# Designing a minibinder for an H-NS-like domain protein

The target is a DNA-binding protein H-NS-like C-terminal domain-containing protein from Chromatiaceae.

Target sequence: MEYANLSVEEIQRQLDEAESKKTELKRLLETRREEGKDDIVQQVRDLIESNGYDYDEIIPLVAPKRRRGAGRKLSGDRQYKRYVDPDNSENVYVRGVLPGWMKKKMQEQGYDPSSKEDREAFKANSLREI

Starting binder: SYIEEIQRLARRMRRLPRRYRRKAFYMFLHVLRLYIRFKAAEIRGASREEQERLRRLLERALRDFRRQIERYERQ

The two are predicted to dock like this:
Amino acid sequence: MEYANLSVEEIQRQLDEAESKKTELKRLLETRREEGKDDIVQQVRDLIESNGYDYDEIIPLVAPKRRRGAGRKLSGDRQYKRYVDPDNSENVYVRGVLPGWMKKKMQEQGYDPSSKEDREAFKANSLREI
Amino acid sequence: SYIEEIQRLARRMRRLPRRYRRKAFYMFLHVLRLYIRFKAAEIRGASREEQERLRRLLERALRDFRRQIERYERQ
């Protein structure tokens, strides 16, 4: 489509057509995004259930919490384990307020330090139990 | 694809002895969480930088999960 030789009237028509196409593409984009969300939910459900887990039990463990401070109590443990940073043996964690080194490593590895589930996962996955 | 690798690793995890269950399961949850975050970022059209950051985190988590499963299988 050449623009250089168009009349004012033809330029206006081309602008109207471009805006119409833009509107149609925006609607299509929204539709594709909704389909994509549904596909992801189905993929995740299939993976969880094909491995013998209950979807409703797993999803809360991988979703962000809506309220902080309503999480699980840490002080119910019968025995406190010691965790050491495999990259620096001086970095040890037992319980309580997260050390700065631990929070930093959690964030670097994609764990949310404010989530109890993520703290438990990080201890299990990335630290060495003594 | 990532989902296919996660599925293969999850099947291997299920065959591990009970004494390895907790750590393997926590690693599985971490990978799954990152997969969901990455796919959600793709769908909402997050910046290329954010998508790449989540991709790198997911790939690291997958490597760690796979290596740990392999270690347990050799035990």

All structures and binding outcomes here come from computation, not measurement.

## Contacts across the three helices

The first design mutates binder Ile6 to Leu and Asp64 to Glu. Ile6 rests on the target's Leu47, while Asp64 has no steady partner. Against the starting binder, this variant wins on predicted affinity and becomes the working design. Leu6 keeps its contact, and the longer Glu64 hydrogen-bonds to target Tyr111. That reach may help, though neither mutation is tested alone.

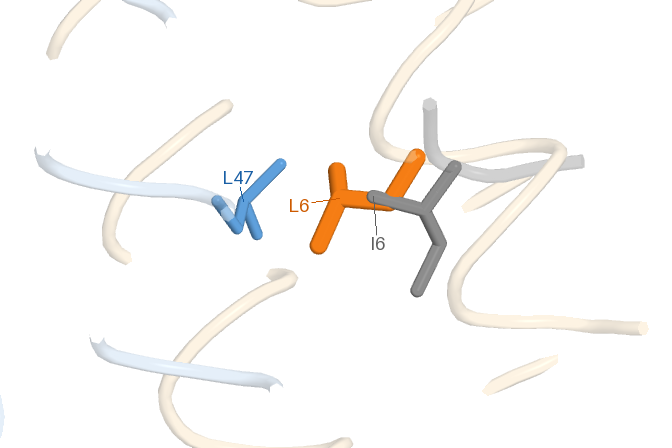
Ile6 to Leu beside target Leu47, with the old side chain gray, the new one orange and target residues blue. These views use one predicted model apiece and draw its polar contacts as dashes; some don't hold up in repeat predictions, and the text doesn't count them.

Next come Leu29 to Ser and Arg33 to Phe. Leu29 touches the target's Ile58, Leu61, Val62 and Glu117; binder Arg33 touches Val62, hydrogen-bonds to Gly110's backbone and salt-bridges Asp118. The pair is expected to weaken binding greatly. Ser29 retains only Leu61, and Phe33 meets Val62 and Ala121 without polar bonds. Lost hydrophobic packing is a likely cost.

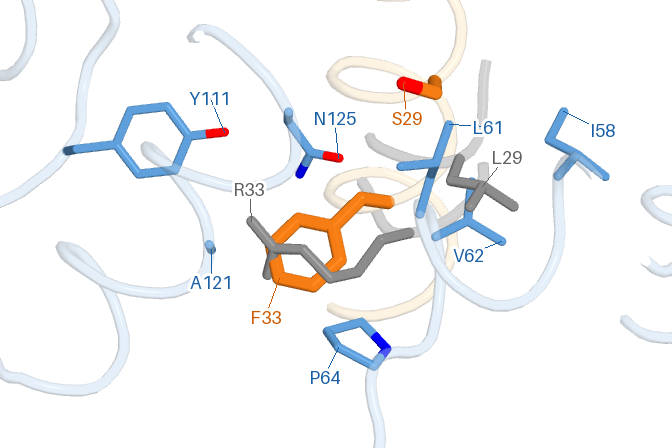
Leu29 to Ser and Arg33 to Phe near target Ile58, Leu61, Val62 and Ala121.

Arg44 to His and Arg60 to Leu alter a backbone hydrogen bond to target Arg33 and a contact with target Gln109, respectively. They leave predicted binding about unchanged, and the working design stays. The binder shifts, His44 grazes the target and Leu60 has no steady contact, suggesting both arginines are dispensable.

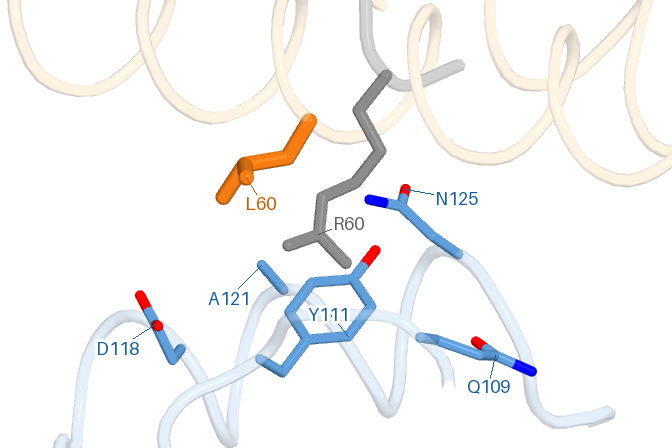
Arg60 to Leu near target Gln109 and Asn125.

The next design combines Leu32 to Ile, Ile43 to Met and Glu64 to Asp. On the target, Leu32 contacts Val44, Ile48 and Val62; Ile43 covers Arg33, Gly36, Lys37 and Ile40; and Glu64 bonds to Tyr111. The modelled grip is far looser than before. Ile32 trades Val44 and Ile48 for Leu47, Met43 loses Lys37, and Asp64 loses its bond. Side-chain shape may matter as much as hydrophobicity.

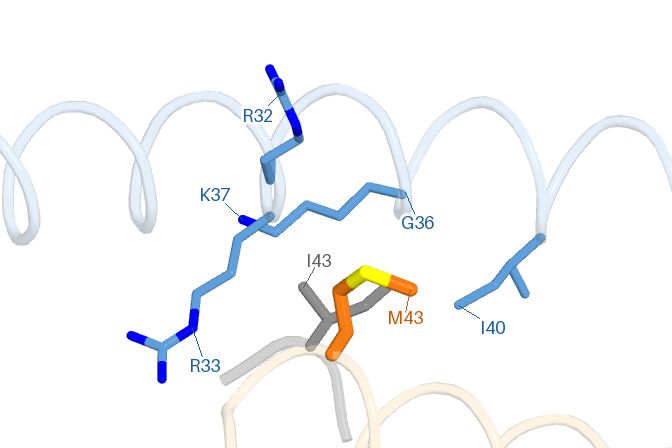
Ile43 to Met beside target Arg33, Gly36, Lys37 and Ile40.

Arg33 to Gln replaces the binder's salt bridge partner for target Asp118, and Leu34 to Glu replaces a residue that brushes target Gly110. This variant roughly ties on predicted affinity and is not kept. In a shifted pose, Gln33 hydrogen-bonds to target Val62's backbone and Glu34 to Tyr111. Binder Arg37 now pairs with target Glu117 and Asp118, perhaps compensating.

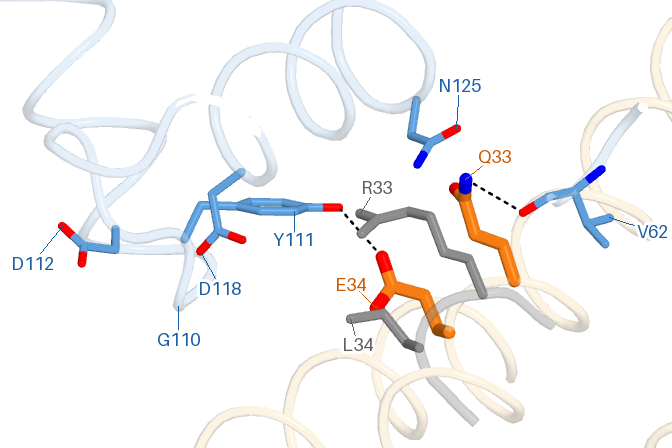
Arg33 to Gln and Leu34 to Glu near target Val62, Tyr111 and Asp118.

## Helix 2 and the neighboring first helix

Tyr26 to Met comes with Lys39 to Asp. Tyr26 lies against the target's Glu117 and Glu120, and Lys39 against its Ile40. These mutations are expected to weaken binding sharply, and no reliable complex emerges. A short, charged aspartate may be a poor substitute for lysine's hydrocarbon stem beside Ile40.

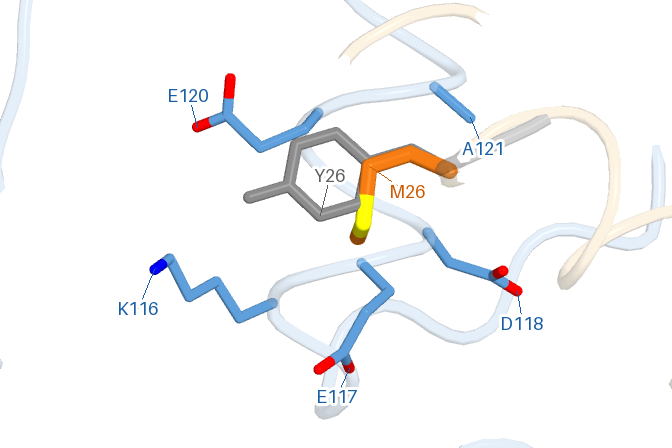
Tyr26 to Met, laid onto the earlier design's pose, near target Glu117 and Glu120.

Ile43 to Glu and Arg44 to Gln change neighbors whose backbones bond to target Arg33, with Ile43 also packing against Gly36, Lys37 and Ile40. They greatly weaken predicted binding, leaving the pose uncertain. Since position 44 tolerates histidine, the charge at hydrophobic position 43 is the likelier cause.

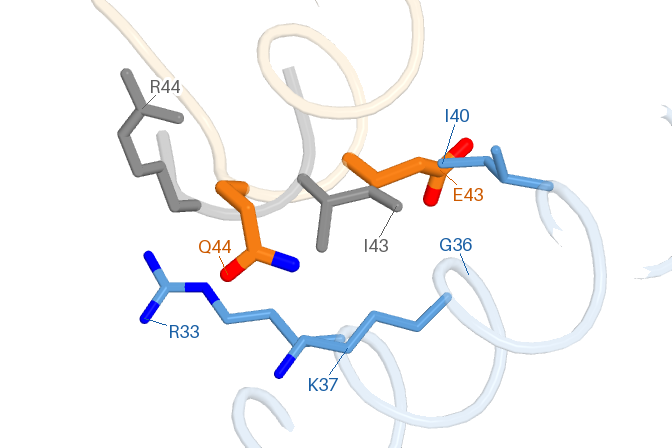
Ile43 to Glu and Arg44 to Gln beside target Arg33, Lys37 and Ile40.

Arg14 to Tyr is paired with Ala40 to Asp. Arg14 hydrogen-bonds to target Asn51, and Ala40 skims target Ile40. The predicted grip is much looser, with no dependable placement. Tyrosine may miss arginine's bond, or aspartate may sit badly near the hydrophobic isoleucine.

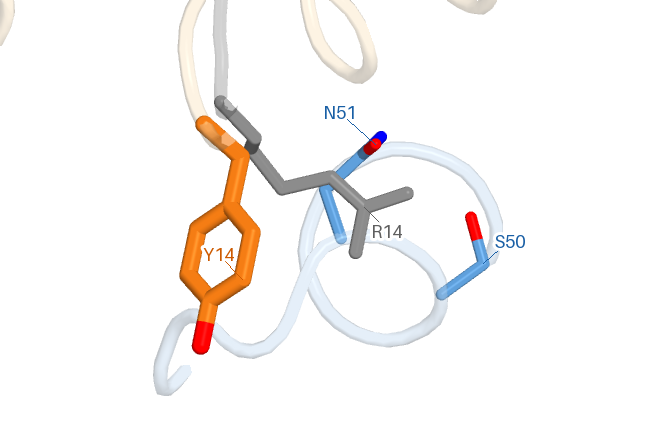
Arg14 to Tyr beside target Ser50 and Asn51.

Met27 to Val and Leu32 to Phe change residues touching, respectively, target Tyr111 and the target's Val44, Ile48 and Val62 patch. The variant loses heavily on predicted affinity, and its position is unresolved. Phenylalanine may be too bulky for the patch, although valine, which suits helices poorly, could contribute.

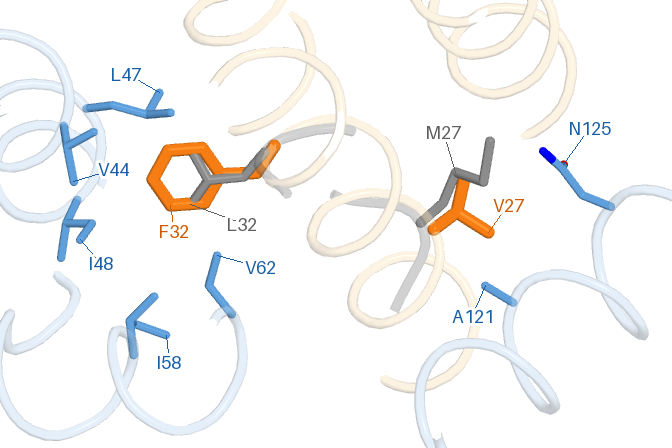
Met27 to Val and Leu32 to Phe near target Val44, Ile48, Val62 and Asn125.

Leu6 to Val and Arg14 to Leu alter helix 1's contacts with target Leu47 and Asn51. They are expected to weaken binding severely, and the model finds no convincing arrangement. Valine has less reach, and leucine's side chain cannot hydrogen-bond, so either could loosen this helix.

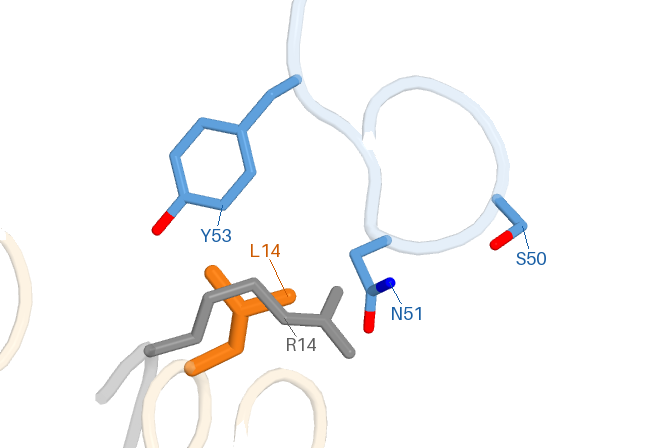
Arg14 to Leu near target Ser50, Asn51 and Tyr53.

Another design joins Arg14 to Gln, at target Asn51, with Leu29 to Ser, at target Ile58, Leu61, Val62 and Glu117. Together they sharply weaken modelled binding and yield no trustworthy pose. Ser29 is shared with an earlier steep loss, which casts suspicion on it without clearing Gln14.

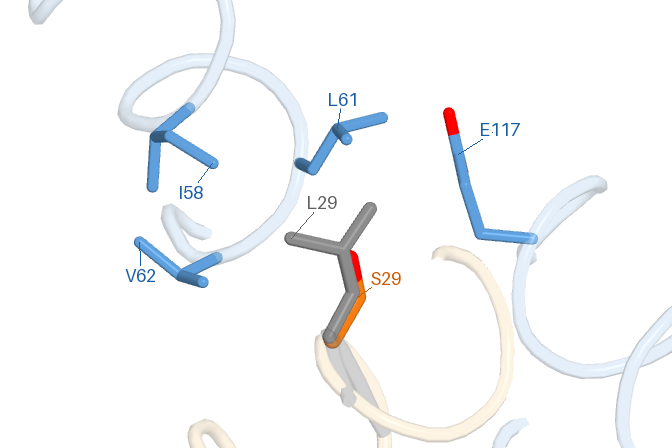
Leu29 to Ser beside target Ile58, Leu61, Val62 and Glu117.

Phe28 to Tyr and Leu32 to His follow. Phe28 leans on target Leu47, next to Leu32's patch of Val44, Ile48 and Val62. The computed grip is far looser, and the binder cannot be placed with confidence. Both mutations bring polar groups to a greasy surface, where shedding water is probably costly.

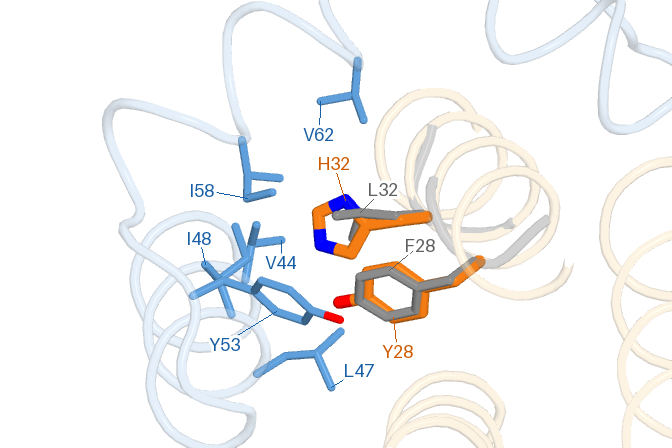
Phe28 to Tyr and Leu32 to His, laid onto the earlier design's pose, near target Val44, Leu47 and Ile48.

The next design carries Gln7 to Asn, Ala10 to Val and Tyr26 to Pro. Gln7 touches target Leu47, Ala10 just reaches Asn51, and Tyr26 meets Glu117 and Glu120. It wins on predicted affinity and becomes the working design. Asn7 hydrogen-bonds to Asn51, Val10 packs against it, and Pro26 sits on target Ala121 and Ala124. Closer engagement of Asn51 may explain the gain, as may proline's compact ring, despite its tendency to disrupt helices.

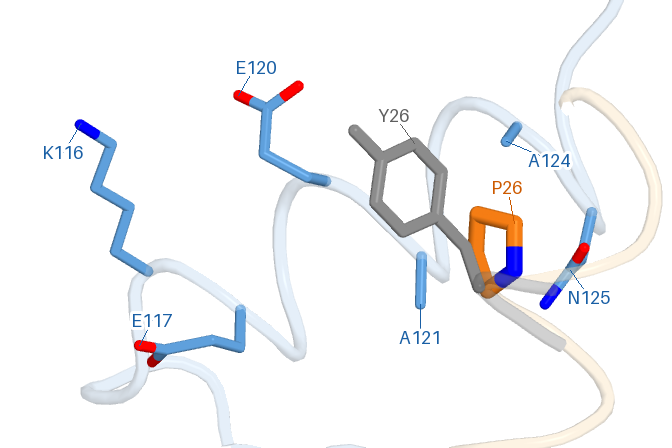
Tyr26 to Pro near target Glu117, Glu120, Ala121 and Ala124.

## The Gly110 loop and surrounding surfaces

Met13 to Phe accompanies His30 to Gly. Met13 contacts target Tyr53, while His30 bonds to target Gln109's backbone and lies against Gly110 and Tyr111. The pair is expected to weaken binding. Phe13 only grazes Tyr53 and Gly30 has no steady contact, so reduced packing probably contributes, perhaps along with glycine's flexibility.

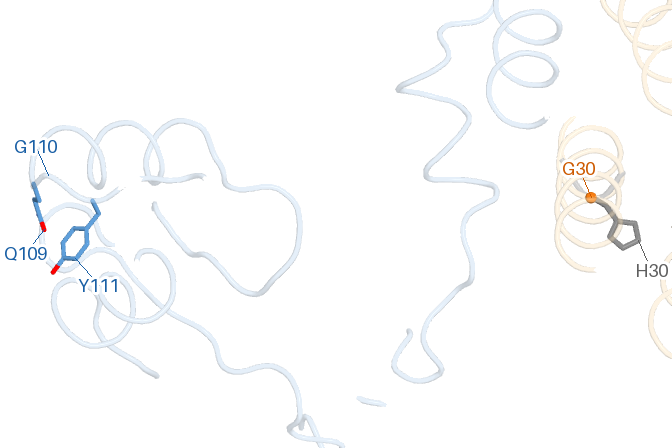
His30 to Gly beside target Gln109, Gly110 and Tyr111.

Leu29 to Ile, Leu32 to Asn and Arg33 to Gly change residues that all touch target Val62. Leu29 also meets Leu61, Leu32 meets Val44, and binder Arg33 salt-bridges Asp112 and Asp118. The mutations drastically weaken predicted binding, with no credible pose. Disturbing the hydrophobic center and the charge pairing together probably leaves too little anchorage.

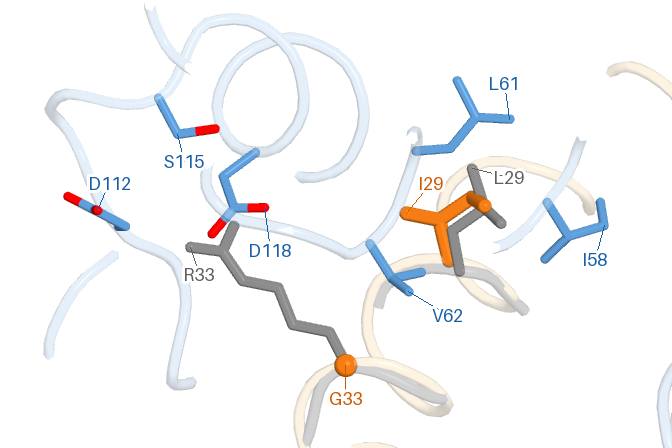
Leu29 to Ile and Arg33 to Gly, laid onto the earlier design's pose, near target Leu61, Val62 and Asp118.

Met27 to Asn comes with Leu57 to Phe. Met27 now rests on target Asn125, and Leu57 on target Gln109 and Gly110. The predicted grip is tighter than before, making this the working design. Asn27 hydrogen-bonds to Asn125, and Phe57 extends its packing to Glu108. A matched amide and a broader ring are both plausible contributors.

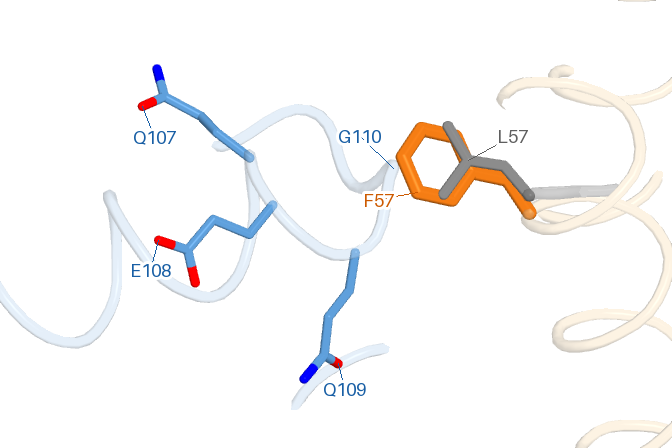
Leu57 to Phe beside target Glu108, Gln109 and Gly110.

Asn27 to Arg and Lys39 to Met alter the hydrogen bond to target Asn125 and the packing on target Ile40. This variant loses heavily on predicted affinity. Arg27 bonds to Asn125's backbone and Met39 still touches Ile40. Binder Arg14 loses a bond to target Tyr53, and Pro26 leaves Glu117 and Glu120, but these changes do not clearly explain so large a drop.

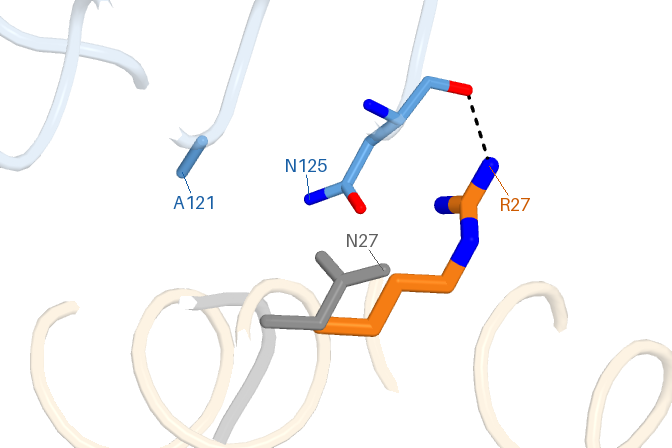
Asn27 to Arg near target Ala121 and Asn125.

## What the target wants

The best design carries Leu6, Asn7, Val10, Pro26, Asn27, Phe57 and Glu64. Its modelled interface is confident, and it is predicted to bind far better than the starting binder.

Final sequence: SYIEELNRLVRRMRRLPRRYRRKAFPNFLHVLRLYIRFKAAEIRGASREEQERLRRFLERALREFRRQIERYERQ

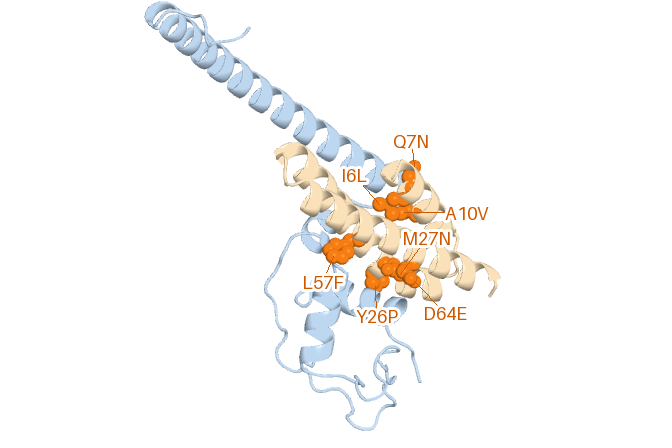
The whole final complex, with the target pale blue, the binder pale orange and side chains that differ from the start as orange spheres.

The predictions favor a hydrophobic center, with binder Phe25, Phe28, Leu29 and Leu32 covering target Val44, Leu47, Ile48, Tyr53, Ile58, Leu61 and Val62. Binder Ile43 adds packing around target Ile40. Every design that replaces Leu29, Leu32, Ile43, Arg14 or Lys39 scores far worse, though always with other mutations present.

Around that center, the predictions favor Asn7, Val10 and Arg14 facing target Asn51, compact Pro26 near target Ala121, and the amide of Asn27 at target Asn125. The broad rings of His30 and Phe57 suit the target's Glu108 to Tyr111 stretch. Binder Arg33 pairs with target Asp118, but this bridge appears replaceable, as do binder Arg44 and Arg60.

The changes to avoid, on these predictions, are polar or reshaped side chains at the central leucines, acidic residues near target Ile40, and glycine in the contact face of helix 2.